# Tuning a nanobody against a streptococcal DUF6054 protein

The starting design is a 120-residue nanobody that lays its CDR3 loop along a strand of its target, a DUF6054 family protein from Streptococcus. All structures and binding outcomes here are computed predictions, not assay measurements.

Target sequence: MDLRAKQLIGNFSATLEEVTALLKEQLEGKLIFESWRTTTDTKVVLLIFEYYYIVSGGAVFSNSESSSLTIMLTQNPDYQTADLVGSGHGGRMFSEIGQNWSHVLDAEKILYRNGFSNYR

Starting nanobody: QVQLQESGGGLVQAGGSLRLSCAASGSTSRFRKTGWYRQAPGKQRELLASITNDGTTNYADSVKDRFTISRDNAKNTVYLQINSLKPEDTAVYYCNSELLLSSNVYLLYWGQGTQVTVSS

Structure prediction before any mutation:
């Protein structure tokens, strides 16, 4: 029910740099954080995208809401992984889990096109 | 100004089917995504399916083998076909649409909802 996160495994068909560029190009959120870390055999990038909503309609009053999408891409010699987490708080009109999940699905689609699949 | 109206709900026996409609009162050419959600009493609103302006669809795992989302642009309507209905599918079903206002700012429209009741 509260499935606001996805874990994916990649097949090395794209580099983390290539995937990051596609995410930045294709996701409509504002990139507010990008940080790369490299150890001896592991590369990690953390990306945070922010989305801003003006909510209207239904039985609830209009409200201003925000949500974020956090993406961590990890690569070592044995595997690539992607962790996708949607988060955010909102008022009654903002179905937080639904909107946050929608951003996770958008990113998942891009990752599927670039060699990632469901981890489990 | 855009308004969304759901229709097609009702009382149906388990195993039955319904087609829900989400009709927009304005052009949908600017919408990036339309989604179907449901909310059962005492539960959070959950995303079921979405369709983008380019026709790309996504489904929640819980419904992907029974629900189908589609769009008729000539009628400004998005449909949700819901098959093999179970009593646990009883809920108010809502559609929403997202309109991109600027870079990462969206206007999110919700419909008023349509009740689906599945009897055993």

Numbering runs sequentially along each chain, without an antibody scheme. Binder Asn104, Tyr106, Leu108 and Trp110 form backbone hydrogen bonds with the target stretch from Tyr52 to Gly58. In CDR1, Arg32 makes a salt bridge to target Glu28, and Lys33 to target Asp106. CDR2 rests against the target helix carrying Leu105 and Lys109.

Each design below is compared with the template, meaning the best design so far.

## S103T

Q: Would the S103T design lose grip on the target?

A: No, its predicted grip stays about the same. Serine and threonine at this CDR3 position both only graze target Glu28, so the added methyl group seems to have little to do. The template is unchanged.

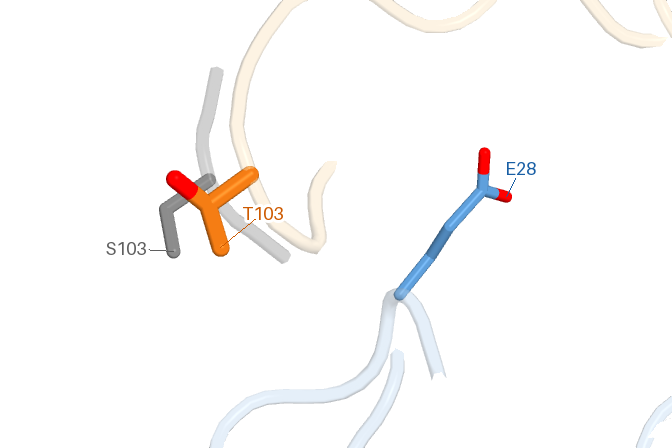
S103T beside target Glu28, with the old side chain gray, the new one orange and the target blue. These views use one predicted model apiece and draw its polar contacts as dashes; the description keeps to bonds found in a majority of the models.

## Y106L

Q: What does Y106L do to the strength of the complex?

A: Nothing notable is predicted. Leucine gives up tyrosine's hydrogen bond to target Glu28 and its packing against Glu28 and Tyr51. It retains the backbone bonds to target Tyr52 and Ile54 and still leans on Tyr53, which may be enough here. The template keeps tyrosine.

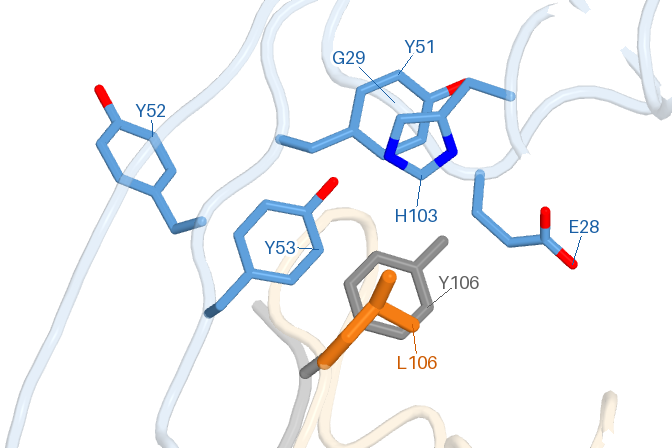
Y106L with target Glu28, Tyr51, Tyr52 and Tyr53.

## R32Y

Q: Is R32Y an upgrade over the template for binding?

A: No, it is predicted to be a sideways move. The CDR1 salt bridge to target Glu28 disappears, as does binder Tyr106's hydrogen bond to that residue, while binder Trp110 gains contact with target Phe94. The salt bridge appears dispensable, but the mutation is not kept.

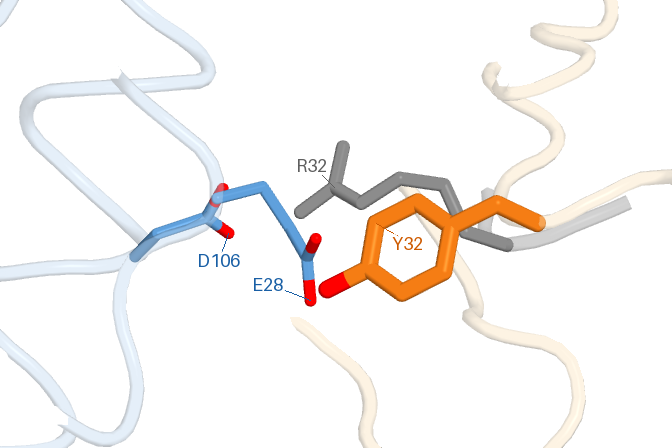
R32Y with target Glu28 and Asp106.

## L100V

Q: In deciding what to keep, should we expect L100V to bind worse than the template?

A: No, it is expected to bind about as well. Leu100 in CDR3 only brushes target Glu28, and the shorter valine has no lasting contact, so there is probably little to lose. The template stands.

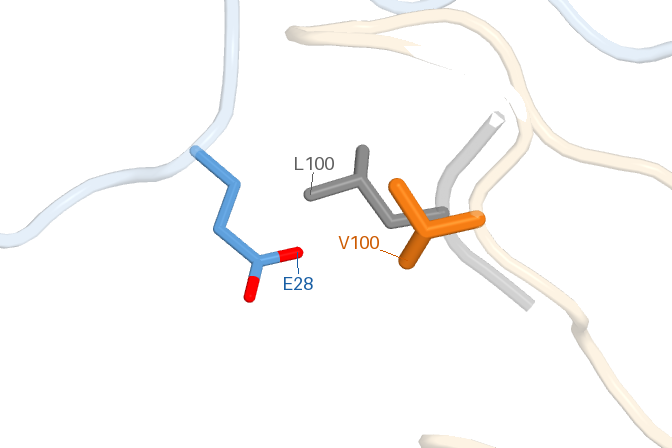
L100V near target Glu28.

## K33R

Q: Does K33R disrupt the binder's association with the target?

A: No, it is predicted to promote association. Arginine preserves lysine's salt bridge to target Asp106 and hydrogen bond to target Ser102, and now also packs against that serine and bonds to its backbone. Its longer reach and broad guanidinium group plausibly suit this helix better.

Nearby, binder Asp54 gains a salt bridge to target Lys109 and binder Ser50 meets target Trp101, though binder Tyr37 loses its bond to target Gln99. K33R joins the template.

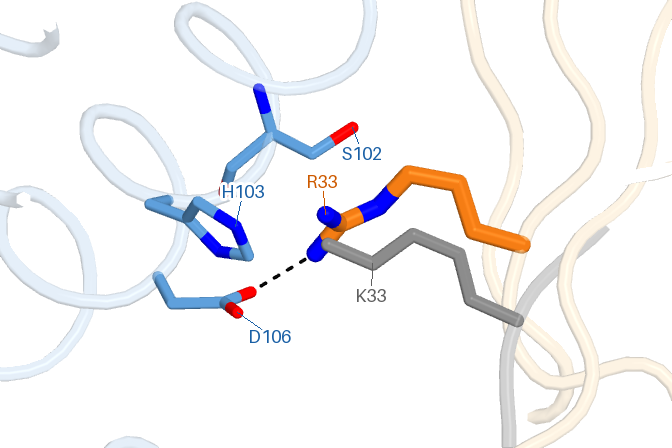
K33R with target Ser102, His103 and Asp106.

## L107F

Q: How should L107F rank against the template in binding the target?

A: Above it, according to the prediction. Both side chains rest on target Ile54, in the strand that pairs with CDR3. The phenyl ring may cover this hydrophobic residue more fully, and binder Tyr37 regains its hydrogen bond to target Gln99. L107F is carried forward alongside K33R.

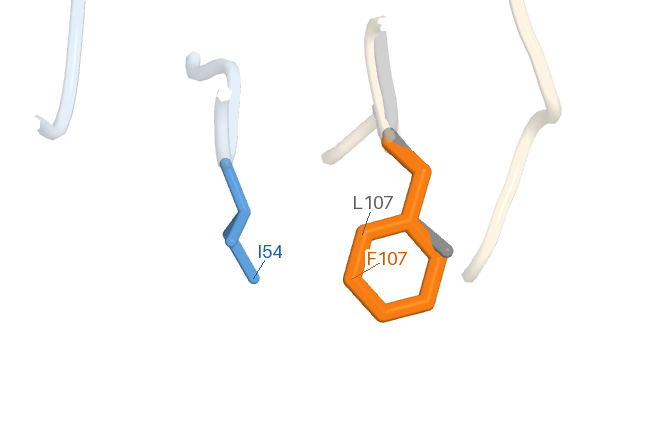
L107F beside target Ile54.

## S102P

Q: If the S102P design were made, would it lose grip on the target?

A: Yes, its grip is predicted to loosen. Neither residue at binder position 102 holds the target, but nearby Asn104 loses its packing against target Gly29 and Lys30 and trades a bond to the Glu50 backbone for one to the Glu28 backbone. Proline's rigid ring may be reshaping CDR3. Serine stays.

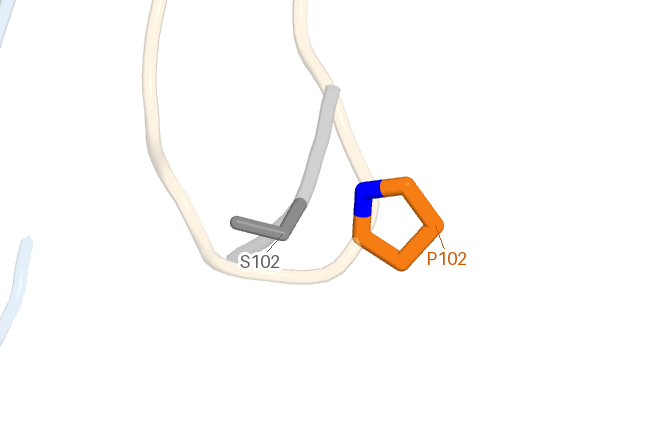
S102P, with no target residue close enough to draw.

## D54Y

Q: What does D54Y do to the strength of the complex?

A: It weakens the modelled complex. Asp54 in CDR2 pairs with target Lys109, whereas the uncharged tyrosine finds no stable partner. Binder Arg33 also loses its hydrogen bonds to target Ser102 and its contact with Trp101, suggesting a cost that spreads along the helix. The mutation is dropped.

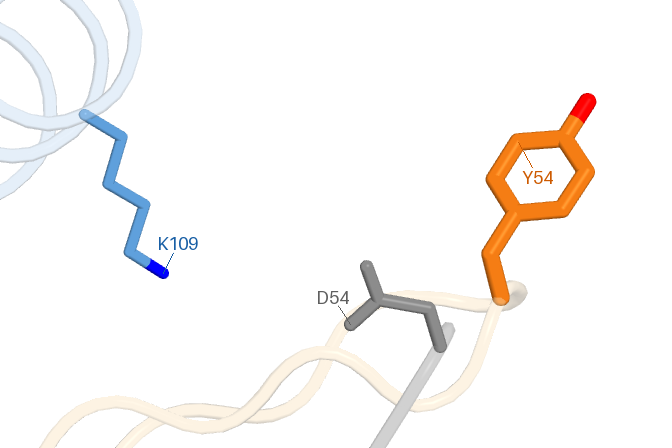
D54Y near target Lys109.

## D54N

Q: Is D54N an upgrade over the template?

A: No, it is a predicted downgrade. Asparagine is nearly the same shape as aspartate, yet the link to target Lys109 vanishes again, and binder Arg33 loses part of its hold. Since both small and bulky neutral residues fall short, the negative charge is probably what matters. Asp54 remains.

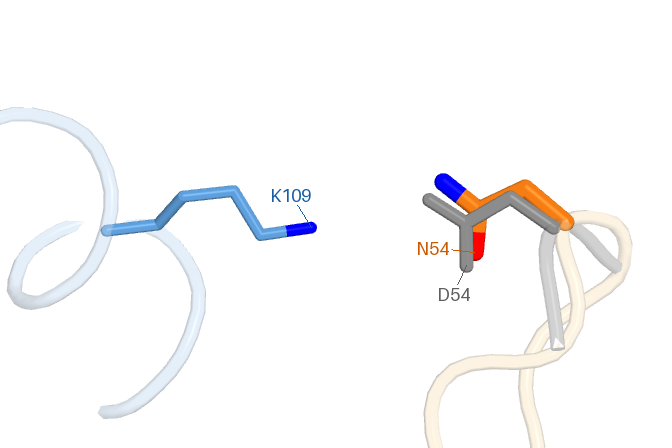
D54N near target Lys109.

## Y106V

Q: Before choosing whether to keep Y106V, should we expect it to bind worse?

A: Yes, it is expected to bind worse than the template. Valine maintains the backbone pairing and contact with target Tyr53, but no longer engages target Glu28, Tyr51 or His103. Leucine keeps the same contacts without penalty, so they alone cannot explain this. Valine's shorter, beta-branched shape or the changed template may be responsible. Tyrosine stays.

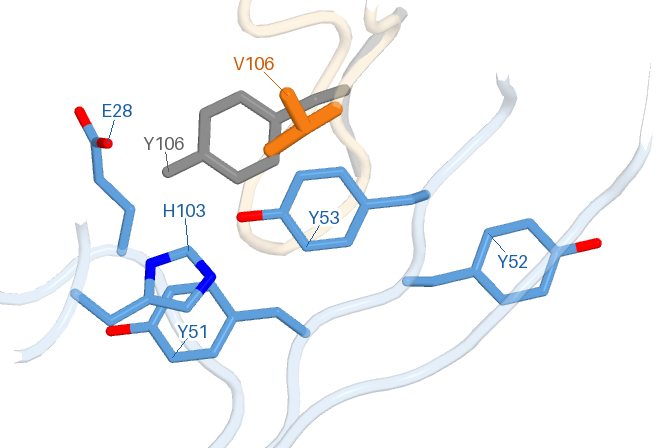
Y106V with target Glu28, Tyr51, Tyr53 and His103.

## N104G

Q: Does N104G disrupt association with the target?

A: Yes, the prediction is for weaker association. Binder Asn104 nestles against target Gly29 and Lys30 and hydrogen bonds to the backbones of Glu50 and Tyr52. Glycine loses all of this, even the bond made through its own backbone, so the side chain may help hold this end of the paired strand in place. The template keeps asparagine.

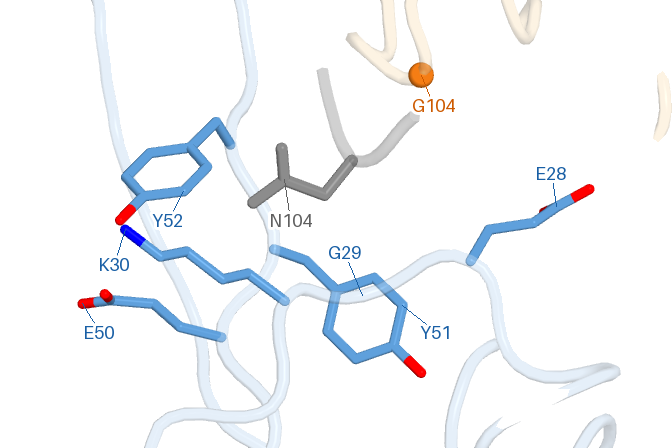
N104G with target Gly29, Lys30, Glu50 and Tyr52.

## E98K

Q: Where should E98K rank against the template for binding?

A: It is predicted to rank above it. Glutamate at this CDR3 position hydrogen bonds to target Gln99 and Ser102, while lysine bonds to target Tyr53 and Ser102, linking the strand to the helix. That link may outweigh the loss of binder Arg33's bonds to target Ser102 and a salt bridge from binder Arg32 to target Asp106. Lysine forms no salt bridge itself, so the role of its charge is unclear. E98K enters the template.

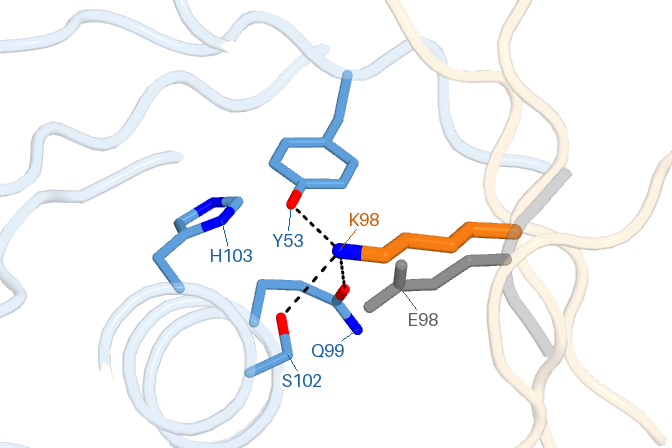
E98K with target Tyr53, Gln99, Ser102 and His103.

## Y106W

Q: Would the Y106W design lose grip on the target?

A: Yes, its predicted grip loosens sharply. Binder Tyr106 sits among target Glu28, Tyr51 and Tyr53 while its backbone pairs with the strand. With tryptophan, the binder cannot be placed reliably, so no new contacts can be described. The double ring may simply be too large for the site. It is not kept.

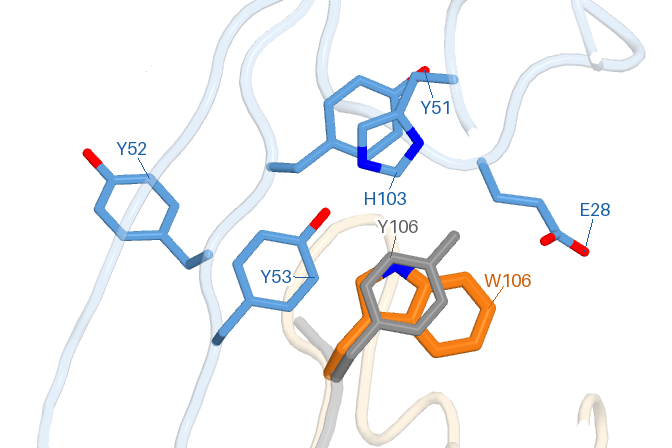
Y106W with target Glu28, Tyr51, Tyr53 and His103.

## F107L

Q: What does F107L do to the strength of the complex?

A: It is predicted to weaken it greatly. The restored leucine still meets target Ile54 and even adds contact with target Ser56, so the contacts do not account for the size of the drop. Still, phenylalanine wins the comparison in both directions, which suggests its ring fits this surface better. Phe107 stays.

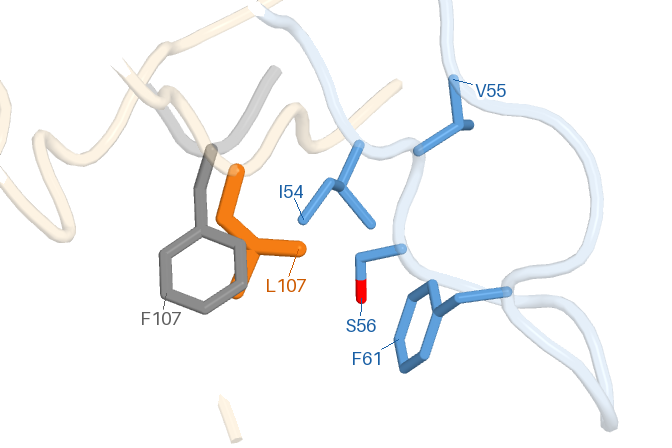
F107L with target Ile54, Val55, Ser56 and Phe61.

## K98W

Q: Is K98W an upgrade for binding?

A: No, it is a large predicted downgrade. Tryptophan presses against target Tyr53, Gln99, Ser102 and His103, but forfeits lysine's hydrogen bonds to Tyr53 and Ser102. This polar site seems to prefer a flexible hydrogen-bonding partner to a bulky ring. The template retains Lys98.

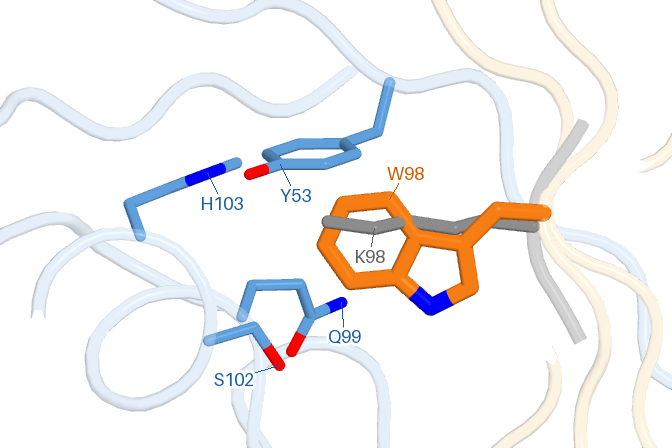
K98W with target Tyr53, Gln99, Ser102 and His103.

## S103G

Q: As we sort the designs, should we expect S103G to bind worse than the template?

A: No, it is expected to bind better. Like serine, glycine only skims target Glu28, and binder Tyr109 and Trp110 actually lose some packing, so the contacts offer no explanation. Glycine may let CDR3 turn in a way that is harder for either serine or threonine. S103G is carried forward.

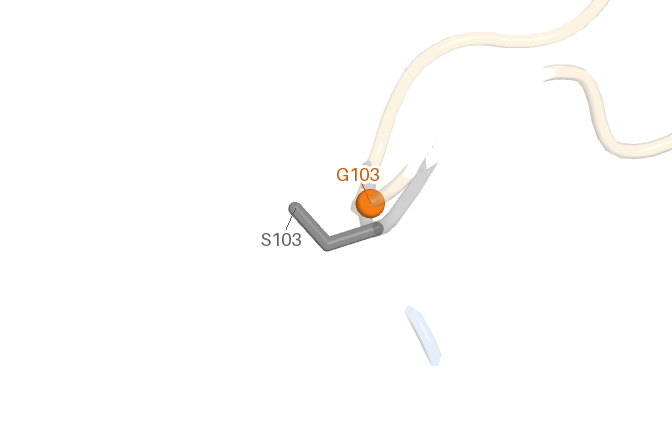
S103G, shown without any target residues.

## L108F

Q: Does L108F disrupt the binder's association with the target?

A: Yes, it is predicted to disrupt it severely. Phenylalanine keeps leucine's packing against target Tyr53, Val55 and Gln99, along with the backbone bonds. However, binder Tyr37 loses hold of target Ile97 and Gln99, and binder Lys98 loses its bond to target Tyr53. The larger ring probably crowds its neighbors. Leu108 stays.

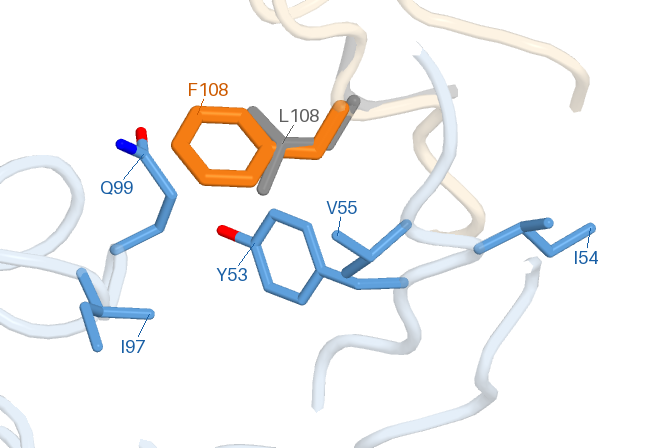
L108F with target Tyr53, Val55, Ile97 and Gln99.

## The resulting nanobody

The best design combines K33R, E98K, S103G and L107F. It is predicted to bind far better than the starting nanobody, and its interface is modelled with confidence.

Final sequence: QVQLQESGGGLVQAGGSLRLSCAASGSTSRFRRTGWYRQAPGKQRELLASITNDGTTNYADSVKDRFTISRDNAKNTVYLQINSLKPEDTAVYYCNSKLLLSGNVYFLYWGQGTQVTVSS

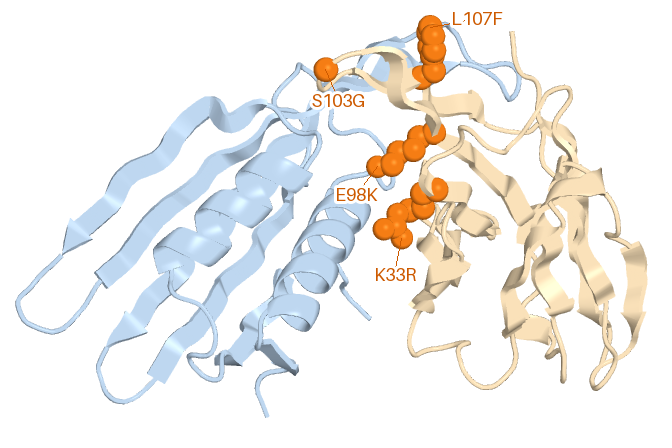
The final complex, with the target pale blue, the binder pale orange and side chains that differ from the start as orange spheres.

## What this target wants from a binder

The predictions favor a binder that pairs its backbone with target Tyr52 through Gly58, using positions 104, 106, 108 and 110. Along that stretch they favor asparagine at 104, phenylalanine at 107 over target Ile54, and leucine at 108. Tyrosine suits position 106, with leucine tolerated in the starting design. Glycine is preferred at 103, perhaps for its backbone freedom.

Toward the target helix, the preference is for charged side chains: binder Arg33 against target Ser102 and Asp106, binder Asp54 opposite target Lys109, and binder Lys98 between target Tyr53 and Ser102. The mutations tried at binder positions 32 and 100 matter little.

The predictions argue most strongly against tryptophan at binder positions 98 or 106, phenylalanine at 108 and a return to leucine at 107. They also disfavor proline at 102, glycine at 104, valine at 106 and losing the charge at 54. Added aromatic bulk is favored over target Ile54, but is best avoided at the positions surrounding target Tyr53.